The starting design was a 122-residue nanobody (VHH) that the prediction could not seat reliably on its target, a bacteriocin-protection protein of the YdeI/OmpD-associated family.

Target sequence: MTDKKISTGVVHSVPADLQKALASTPKALAVWEDITPLARNEWLCWIESVKKPETRKLHIKRTRDELIEGKRRPCYWAGCGHR

Starting nanobody: EVQLVESGGGLVQPGGSLTLSCAASGFTVSTFFTAWYRQAPGKKRELVAGISRGGRILYMDSVKGRFTISRDNAKNSVYLQMNSLRAEDTAVYYCAALEVARYYGIIVNIYWGQGTLVTVSS

A model of the two together, with the target as the first chain:
């Protein structure tokens, strides 16, 4: 269970459902295209790690909404404190 | 004042080609994310293709391989080359500029052109 962290995580392509959400929401797309590749990958990992469809849908919605609010990275671990 | 003026729309047969142009003024096109959106009758406006400040290009799956977005900094313009046109490409096409400004926090400004109609019909 080594290393995946050394390579700075998994590089994800943008899945079709996230692409649709960003494409329909210009403000979210603007922030998505302004943040770093590492930050985009963190959002992608947060979405792609979910197996249940309803939870994935929630994570995509939160990604869009938080990008609109100007948040550049997901807050998905306990030390962050979900809002 | 940021302005975007589209041109190049028209009537074309399936399988045909068109080039859309977007002339920008008030900002340099390479300093913000620019994109083409389209809106078909009865549908929501949707992204077609975009080009980032750093030159990263994205395409929606429905147009990938058929459409090409490009930017000409000398003419301060963005283009959409549309090949192998299909009836479902019929829409009003809009040029957009998406600005992320950091003034009292993060502000997103979106500038739209007036639109140019593309009709693909036999």
């Amino acid at each position: 269970m080594t290393d995946k962290k050394i390579s700075t995580g998994v590089v994800h392509s943008v899945p079709a459902d996230l692409q649709k959400a960003l494409a329909s929401t210009p403000k979210a797309l603007a922030v998505w295209e302004d943040i770093t590749p590492l930050a985009r990958n963190e959002w992608l990992c947060w979405i792609e790690s979910v197996k249940k469809p309803e939870t994935r849908k929630l994570h995509i919605k939160r990604t869009r909404d938080e990008l609109i609010e100007g948040k550049r990275r997901p807050c998905y671990w306990a030390g962050c404190g979900h809002r | 004042e940021v302005q975007l003026v589209e041109s190049g729309g028209g009537l074309v047969q399936p399988g045909g080609s068109l080039t859309l142009s977007c002339a920008a003024s008030g900002f340099t096109v390479s300093t913000f994310f620019t994109a083409w959106y389209r809106q078909a009758p009865g549908k929501k406006r949707e992204l077609v293709a975009g080009i980032s400040r750093g030159g990263r290009i994205l395409y929606m799956d429905s147009v990938k391989g058929r459409f090409t977005i490009s930017r000409d900094n000398a003419k301060n313009s963005v283009y959409l080359q549309m090949n192998s046109l299909r009836a479902e490409d019929t829409a009003v096409y809009y040029c957009a500029a998406l600005e992320v400004a950091r003034y009292y926090g993060i502000i997103v400004n979106i500038y739209w052109g007036q639109g140019t109609l593309v009709t693909v019909s036999s």

All structures and outcomes here are computational, with each verdict resting on a predicted interface rather than an assay. Each candidate was made from the best design so far, the incumbent, and compared with it. Replacements are always in the binder, whose variable loops are CDR1, CDR2 and CDR3. Numbering runs sequentially along each chain and follows no antibody scheme.

## Candidate 1

R53->W + R56->K probably left the binder holding the target less tightly. In CDR2, one arginine became a bulky aromatic and the other kept its charge but lost its branched, hydrogen-bonding tip. Neither design had a dependable pose, so contacts could not explain the decline, and the start remained the incumbent.

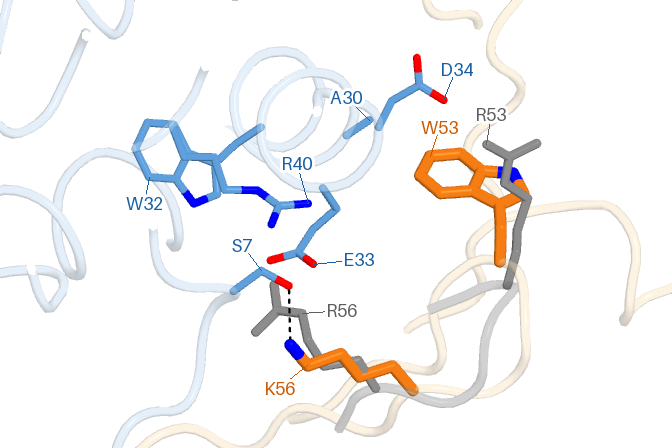
R53->W + R56->K are shown near target S7, E33 and D34, with old side chains gray, new ones orange and target residues blue. In every panel, a dashed line is a polar contact in that particular model; a bond that most other predictions lack is treated as absent in the text.

## Candidate 2

The model indicated that V108->Y + I110->W left the interface about as strong as before. Of the new CDR3 aromatics, W110 lay against target K27, while Y108 found no lasting partner. The added bulk brought no net benefit and was not kept.

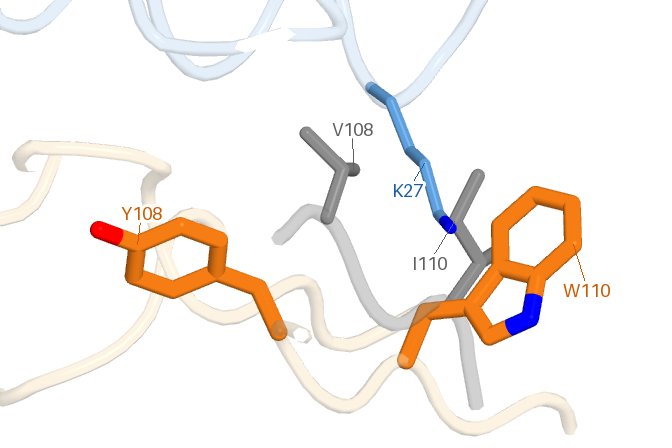
V108->Y + I110->W appear with target K27, the old binder laid onto the new pose.

## Candidate 3

The S52->L + R53->Y variant was predicted to bind worse. It made CDR2 more hydrophobic and, like candidate 1, removed R53. This hinted that the arginine was useful, though no trustworthy pose was available to show why. The start was retained.

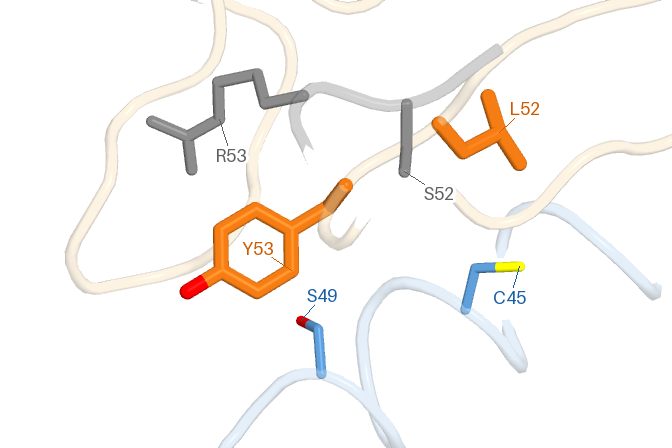
S52->L + R53->Y appear with target C45 and S49, the old binder laid onto the new pose.

## Candidate 4

For F33->Y, predicted affinity declined from that of the incumbent. The replacement added only a hydroxyl to a CDR1 ring. Burying a polar group without a partner is costly, but the uncertain placement left that explanation a conjecture. F33 stayed.

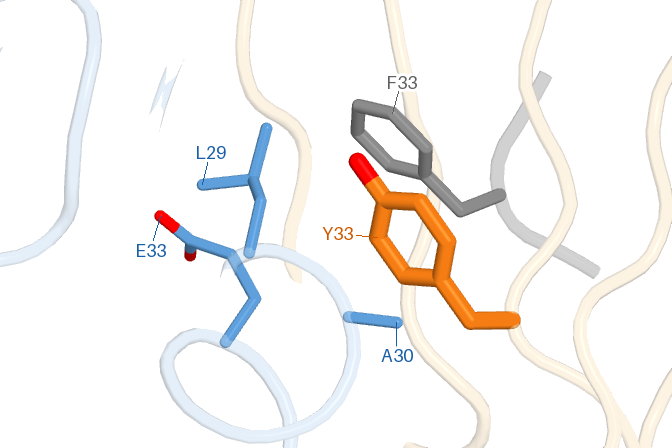
F33->Y is shown beside target L29, A30 and E33.

## Candidate 5

The computed interface for I57->T + I106->R was likely better than the incumbent's, and the binder now took a well-defined pose. T57 in CDR2 only grazed target K4, while R106 in CDR3 formed a main-chain hydrogen bond with target E69.

That bond does not require arginine. The benefit may have come from a positive charge near the glutamate, or from shedding hydrophobic side chains at polar sites. Neither replacement could be credited alone, and both passed into the new incumbent.

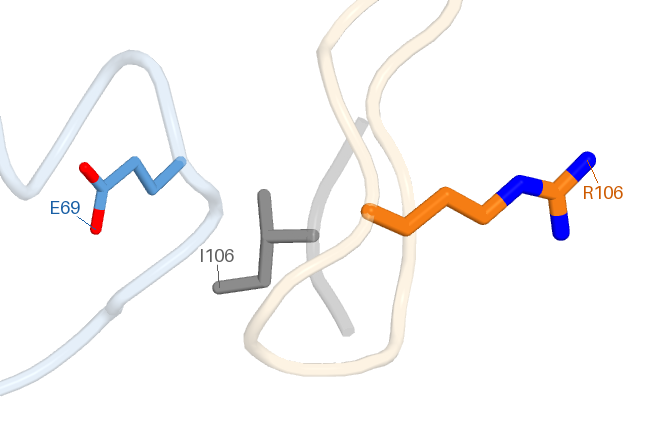
I106->R appears with target E69, the old binder laid onto the new pose.

## Candidate 6

In the L98->K variant, predicted recognition of the target was far poorer. L98 in CDR3 had rested on target P26, K27 and A30, and with lysine the binder lost its defined pose. A positive charge probably suited neither this largely nonpolar helical patch nor the nearby target lysine. The incumbent stood.

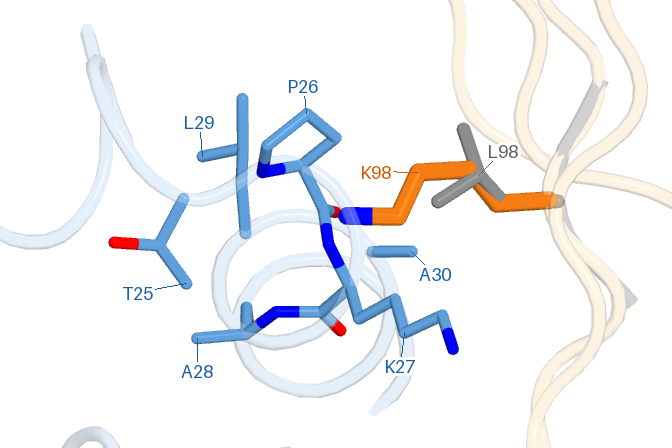
L98->K appears with target P26, K27 and A30, the variant laid onto the earlier pose.

## Candidate 7

R53->V + G105->K probably left the binder attached far less tightly. R53 had made a salt bridge with target D34, and G105 a backbone hydrogen bond with target E69. The variant could not be placed reliably and was dropped. Valine cannot form that ion pair, and lysine may have disfavored a loop shape open to glycine, so either could have been responsible.

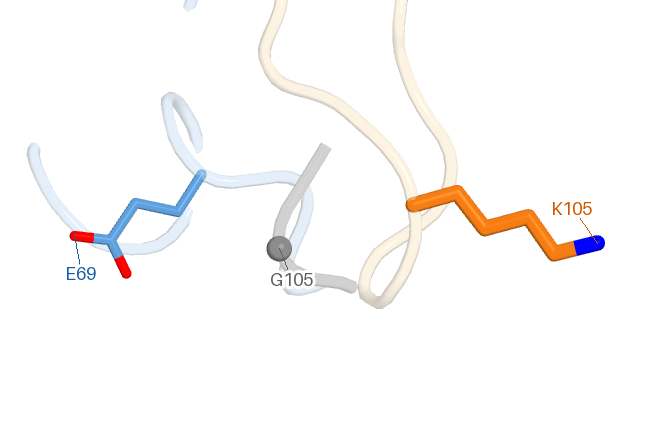
G105->K appears with target E69, the variant laid onto the earlier pose.

## Candidate 8

According to the model, F33->W + V100->K greatly weakened the interface. F33 had covered target L29, A30 and E33, while V100 in CDR3 met target A30, V31 and D34. No clear pose survived, and the pair was rejected. Tryptophan may have crowded the helix, or lysine may have spoiled nonpolar packing despite the nearby aspartate.

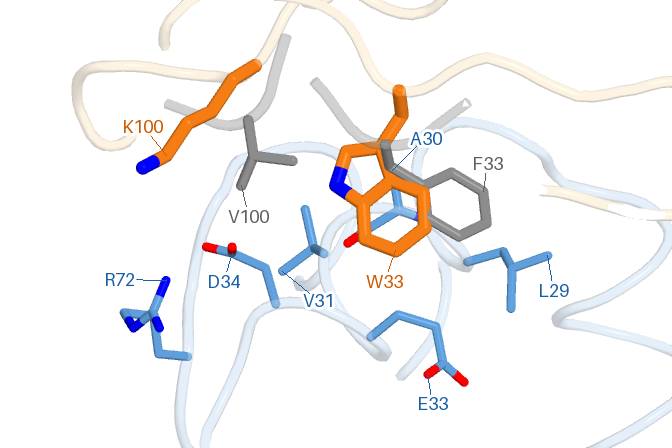
F33->W + V100->K are shown with target L29, A30, V31, E33 and D34.

## Candidate 9

The F33->L + Y104->G variant was expected to bind worse. It removed two rings, F33 from the helix around target A30 and Y104, in CDR3, from target K71 and H82. The pose became uncertain, plausibly through lost packing or a looser loop, and neither replacement was kept.

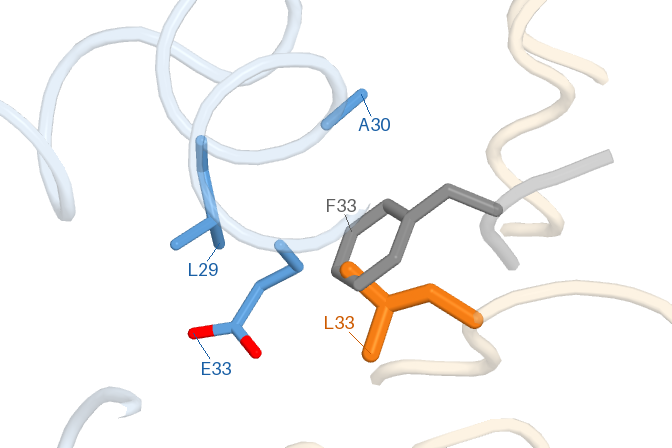
F33->L is shown beside target L29, A30 and E33.

## Candidate 10

For T57->S + I110->V, predicted affinity improved on the incumbent's. Each side chain lost one carbon. S57 brushed target K4 as threonine had, and V110 lay on target K27, where isoleucine had also reached target P26. These contacts did not explain the gain. Both replacements were carried forward.

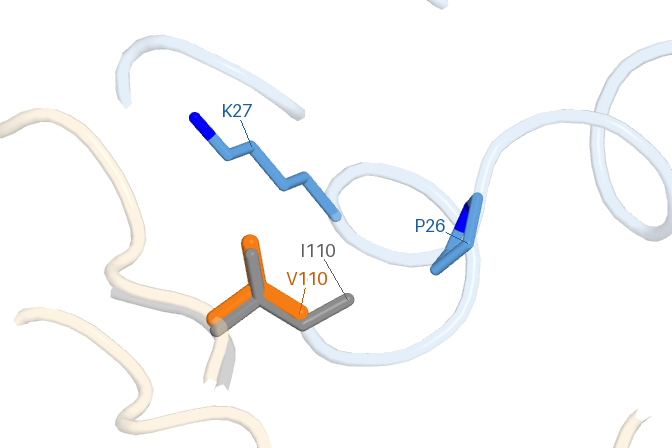
I110->V is shown beside target P26 and K27.

## Candidate 11

The modelled interface for Y59->N + V100->I was likely worse than the incumbent's. N59 in CDR2 kept the backbone hydrogen bond to target K4 but lost the ring's packing against it. I100 still met target A30 and D34 but no longer V31.

Elsewhere, binder L58 gained contact with target I6 and binder D61 paired with target K5, while a salt bridge to target D3 and backbone bonds to target I68 and E69 disappeared. Poorer packing at either replaced position may have tipped the balance, and the pair was set aside.

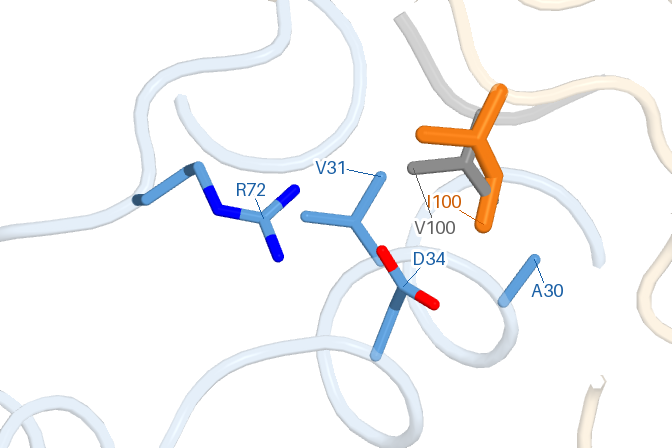
V100->I is shown with target A30, V31, D34 and R72.

## Candidate 12

In the F33->L + R106->K variant, computed recognition was far poorer. L33 touched target E33 but no longer L29 or A30, and K106 lacked the backbone bond to target E69. Binder R56 also lost its bond to the backbone of target K5. Leucine seemed unable to cover the helix as a flat ring did, although its effect was not isolated. The incumbent remained.

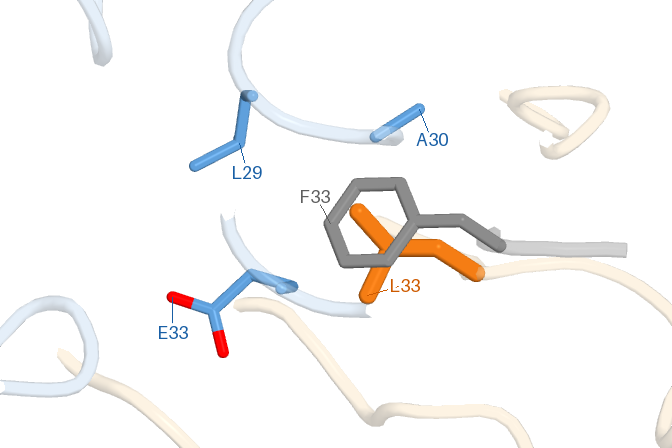
F33->L is drawn against target L29, A30 and E33.

## Candidate 13

L98->A + Y104->G probably left predicted binding just as tight. A98 only skimmed target P26 and A30, and G104 gave up the tyrosine's contacts with target K71 and H82. Binder V110 regained target P26, while backbone bonds to target I68 and E69 were lost. The tie could have reflected two harmless replacements or two opposing ones, and the pair was not adopted.

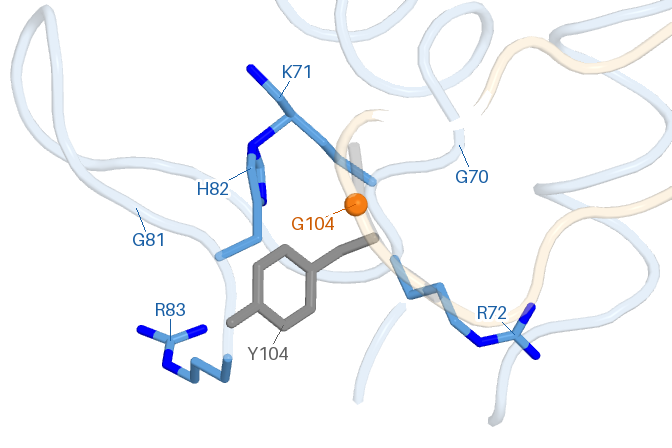
Y104->G is shown near target G70, K71 and H82.

## Candidate 14

The model indicated that L98->A alone strengthened the interface. Alanine packed only on target P26, where leucine had also reached K27 and A30. Binder L58 gained contacts with target K5 and I6, and binder Y104 with target E69, although the backbone bonds from binder R106 and V108 were lost.

A smaller residue may have let the loops settle more comfortably, which would also fit the poor showing of the long, charged lysine. Candidate 13 differed only by Y104->G, so losing the tyrosine had apparently cancelled this gain. The A98 design became the incumbent.

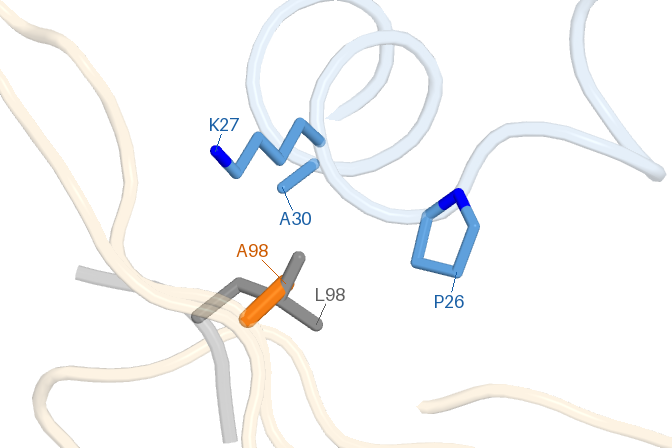
L98->A is shown beside target P26, K27 and A30.

## Candidate 15

The Y104->H + R106->K variant was predicted to bind about as well. Histidine kept the packing on target E69 and the backbone bond to target G70, and exchanged contact with target K71 for a hydrogen bond to E69. K106, like the arginine, scarcely reached that glutamate. Another ring and another cation seemed adequate substitutes, but the incumbent was unchanged.

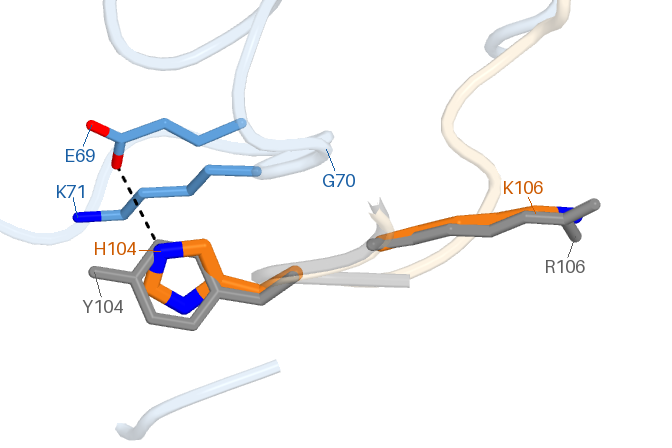
Y104->H + R106->K are shown with target E69, G70 and K71.

## Candidate 16

For E99->M + Y104->N, predicted affinity fell far below the incumbent's, and the pose became unreliable. Asparagine lacked the ring that had lain on target E69 and K71. E99 had hardly touched target A30, but it may have helped shape CDR3, so the loss could not be assigned to position 104 alone. Both replacements were discarded.

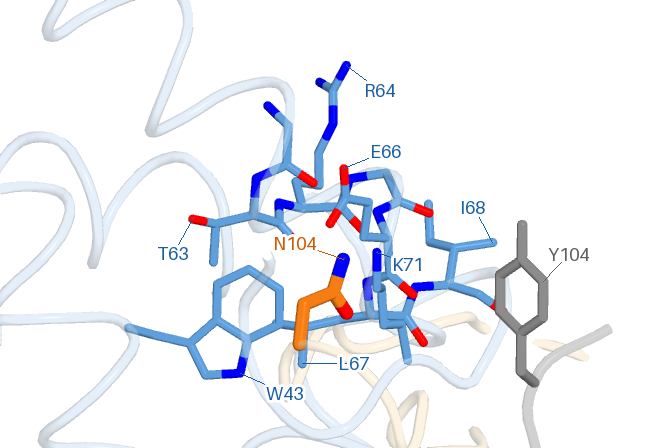
Y104->N appears near target L67, I68 and K71, the variant laid onto the earlier pose.

## Candidate 17

The computed interface for Y104->G + V110->A was likely far worse than the incumbent's. G104 made no stable contact, and A110 retained target K27 but not P26. Binder G105 lost its bond to target E69, and binder R56 came close to the like-charged target R40. Trimming two CDR3 supports at once may have unsettled the wider interface. Neither change was kept.

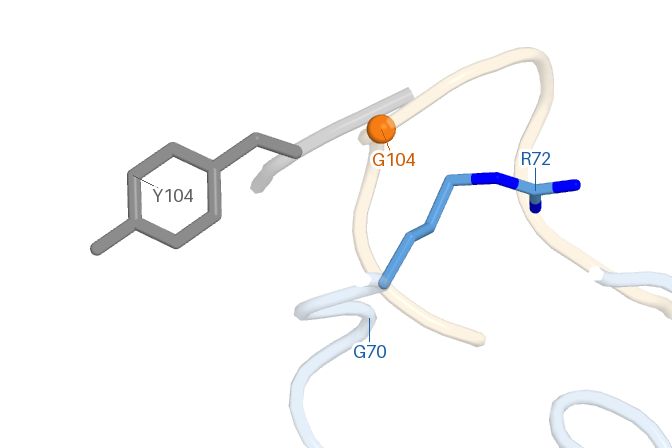
Y104->G appears with target G70 and R72, the old binder laid onto the new pose.

## Candidate 18

In the R56->S + L58->K variant, modelled recognition was much poorer. R56 had hydrogen-bonded to target S7 and the K5 backbone and formed a salt bridge with target E33, none of which serine preserved. L58 had packed against target K5, I6 and E33, whereas lysine merely grazed E33. Binder Y59 also released target K4. Serine was probably too short, and lysine ill suited to an already lysine-rich loop. The incumbent stood.

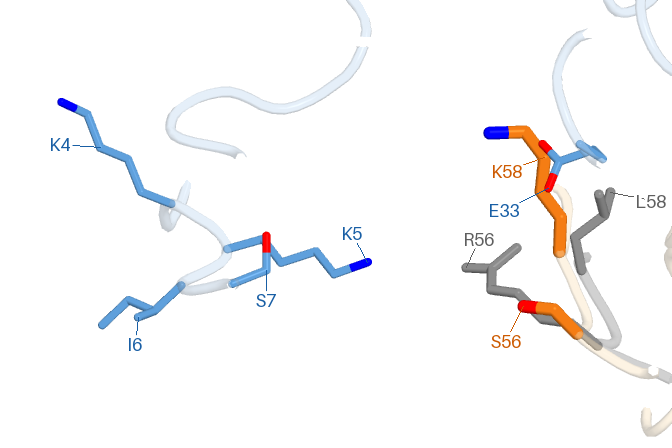
R56->S + L58->K are shown with target K4, K5, I6, S7 and E33.

## Candidate 19

S52->F + E99->R probably left the binder holding the target far less tightly. F52 pressed on target E33, which serine had only brushed, while R99 remained marginal at target A30. The pose shifted, with binder F33 and L58 losing target E33 and binder Y59 losing its backbone bond to target K4. The new ring may have displaced its neighbors, though the charge reversal at 99 could also have contributed. The pair was rejected.

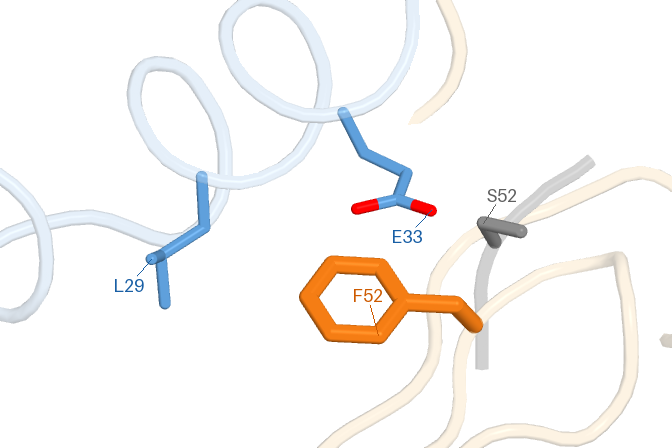
S52->F is shown beside target L29 and E33.

## The resulting design and the target's preferences

The best design was candidate 14, which differed from the start by I57->S + L98->A + I106->R + I110->V. It ranked far above the start and had a confidently predicted interface.

Final sequence: EVQLVESGGGLVQPGGSLTLSCAASGFTVSTFFTAWYRQAPGKKRELVAGISRGGRSLYMDSVKGRFTISRDNAKNSVYLQMNSLRAEDTAVYYCAAAEVARYYGRIVNVYWGQGTLVTVSS

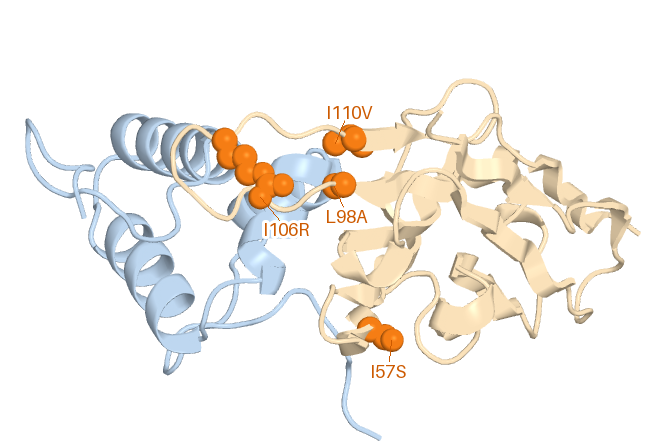
The whole final complex is shown with the target pale blue, the binder pale orange and side chains that differ from the start as orange spheres.

The predictions favored a closely fitted, mostly nonpolar surface against the target helix from P26 to D34. This meant phenylalanine at binder position 33, a small alanine at 98 and valines at 100 and 110, with framework Y37 and W112 also meeting target P26. Binder arginines 53 and 56 supplied salt bridges to target D34 and E33, respectively.

Two flanking regions completed the modelled interface. Binder R56, L58 and Y59 held the target loop from K4 to S7 through packing and hydrogen bonds. A ring at binder 104, tyrosine or histidine, and glycine at 105 engaged the target around E69 and G70. A small polar residue at 57 and a basic one at 106 accompanied improvement, though neither was tested alone.

The predictions disfavored lysine at 98, tyrosine at 33 and glycine at 104. On the less direct evidence of paired replacements, they also argued against other departures from F33, added bulk at 52, lysine at 58, 100 or 105, and removal of either CDR2 arginine.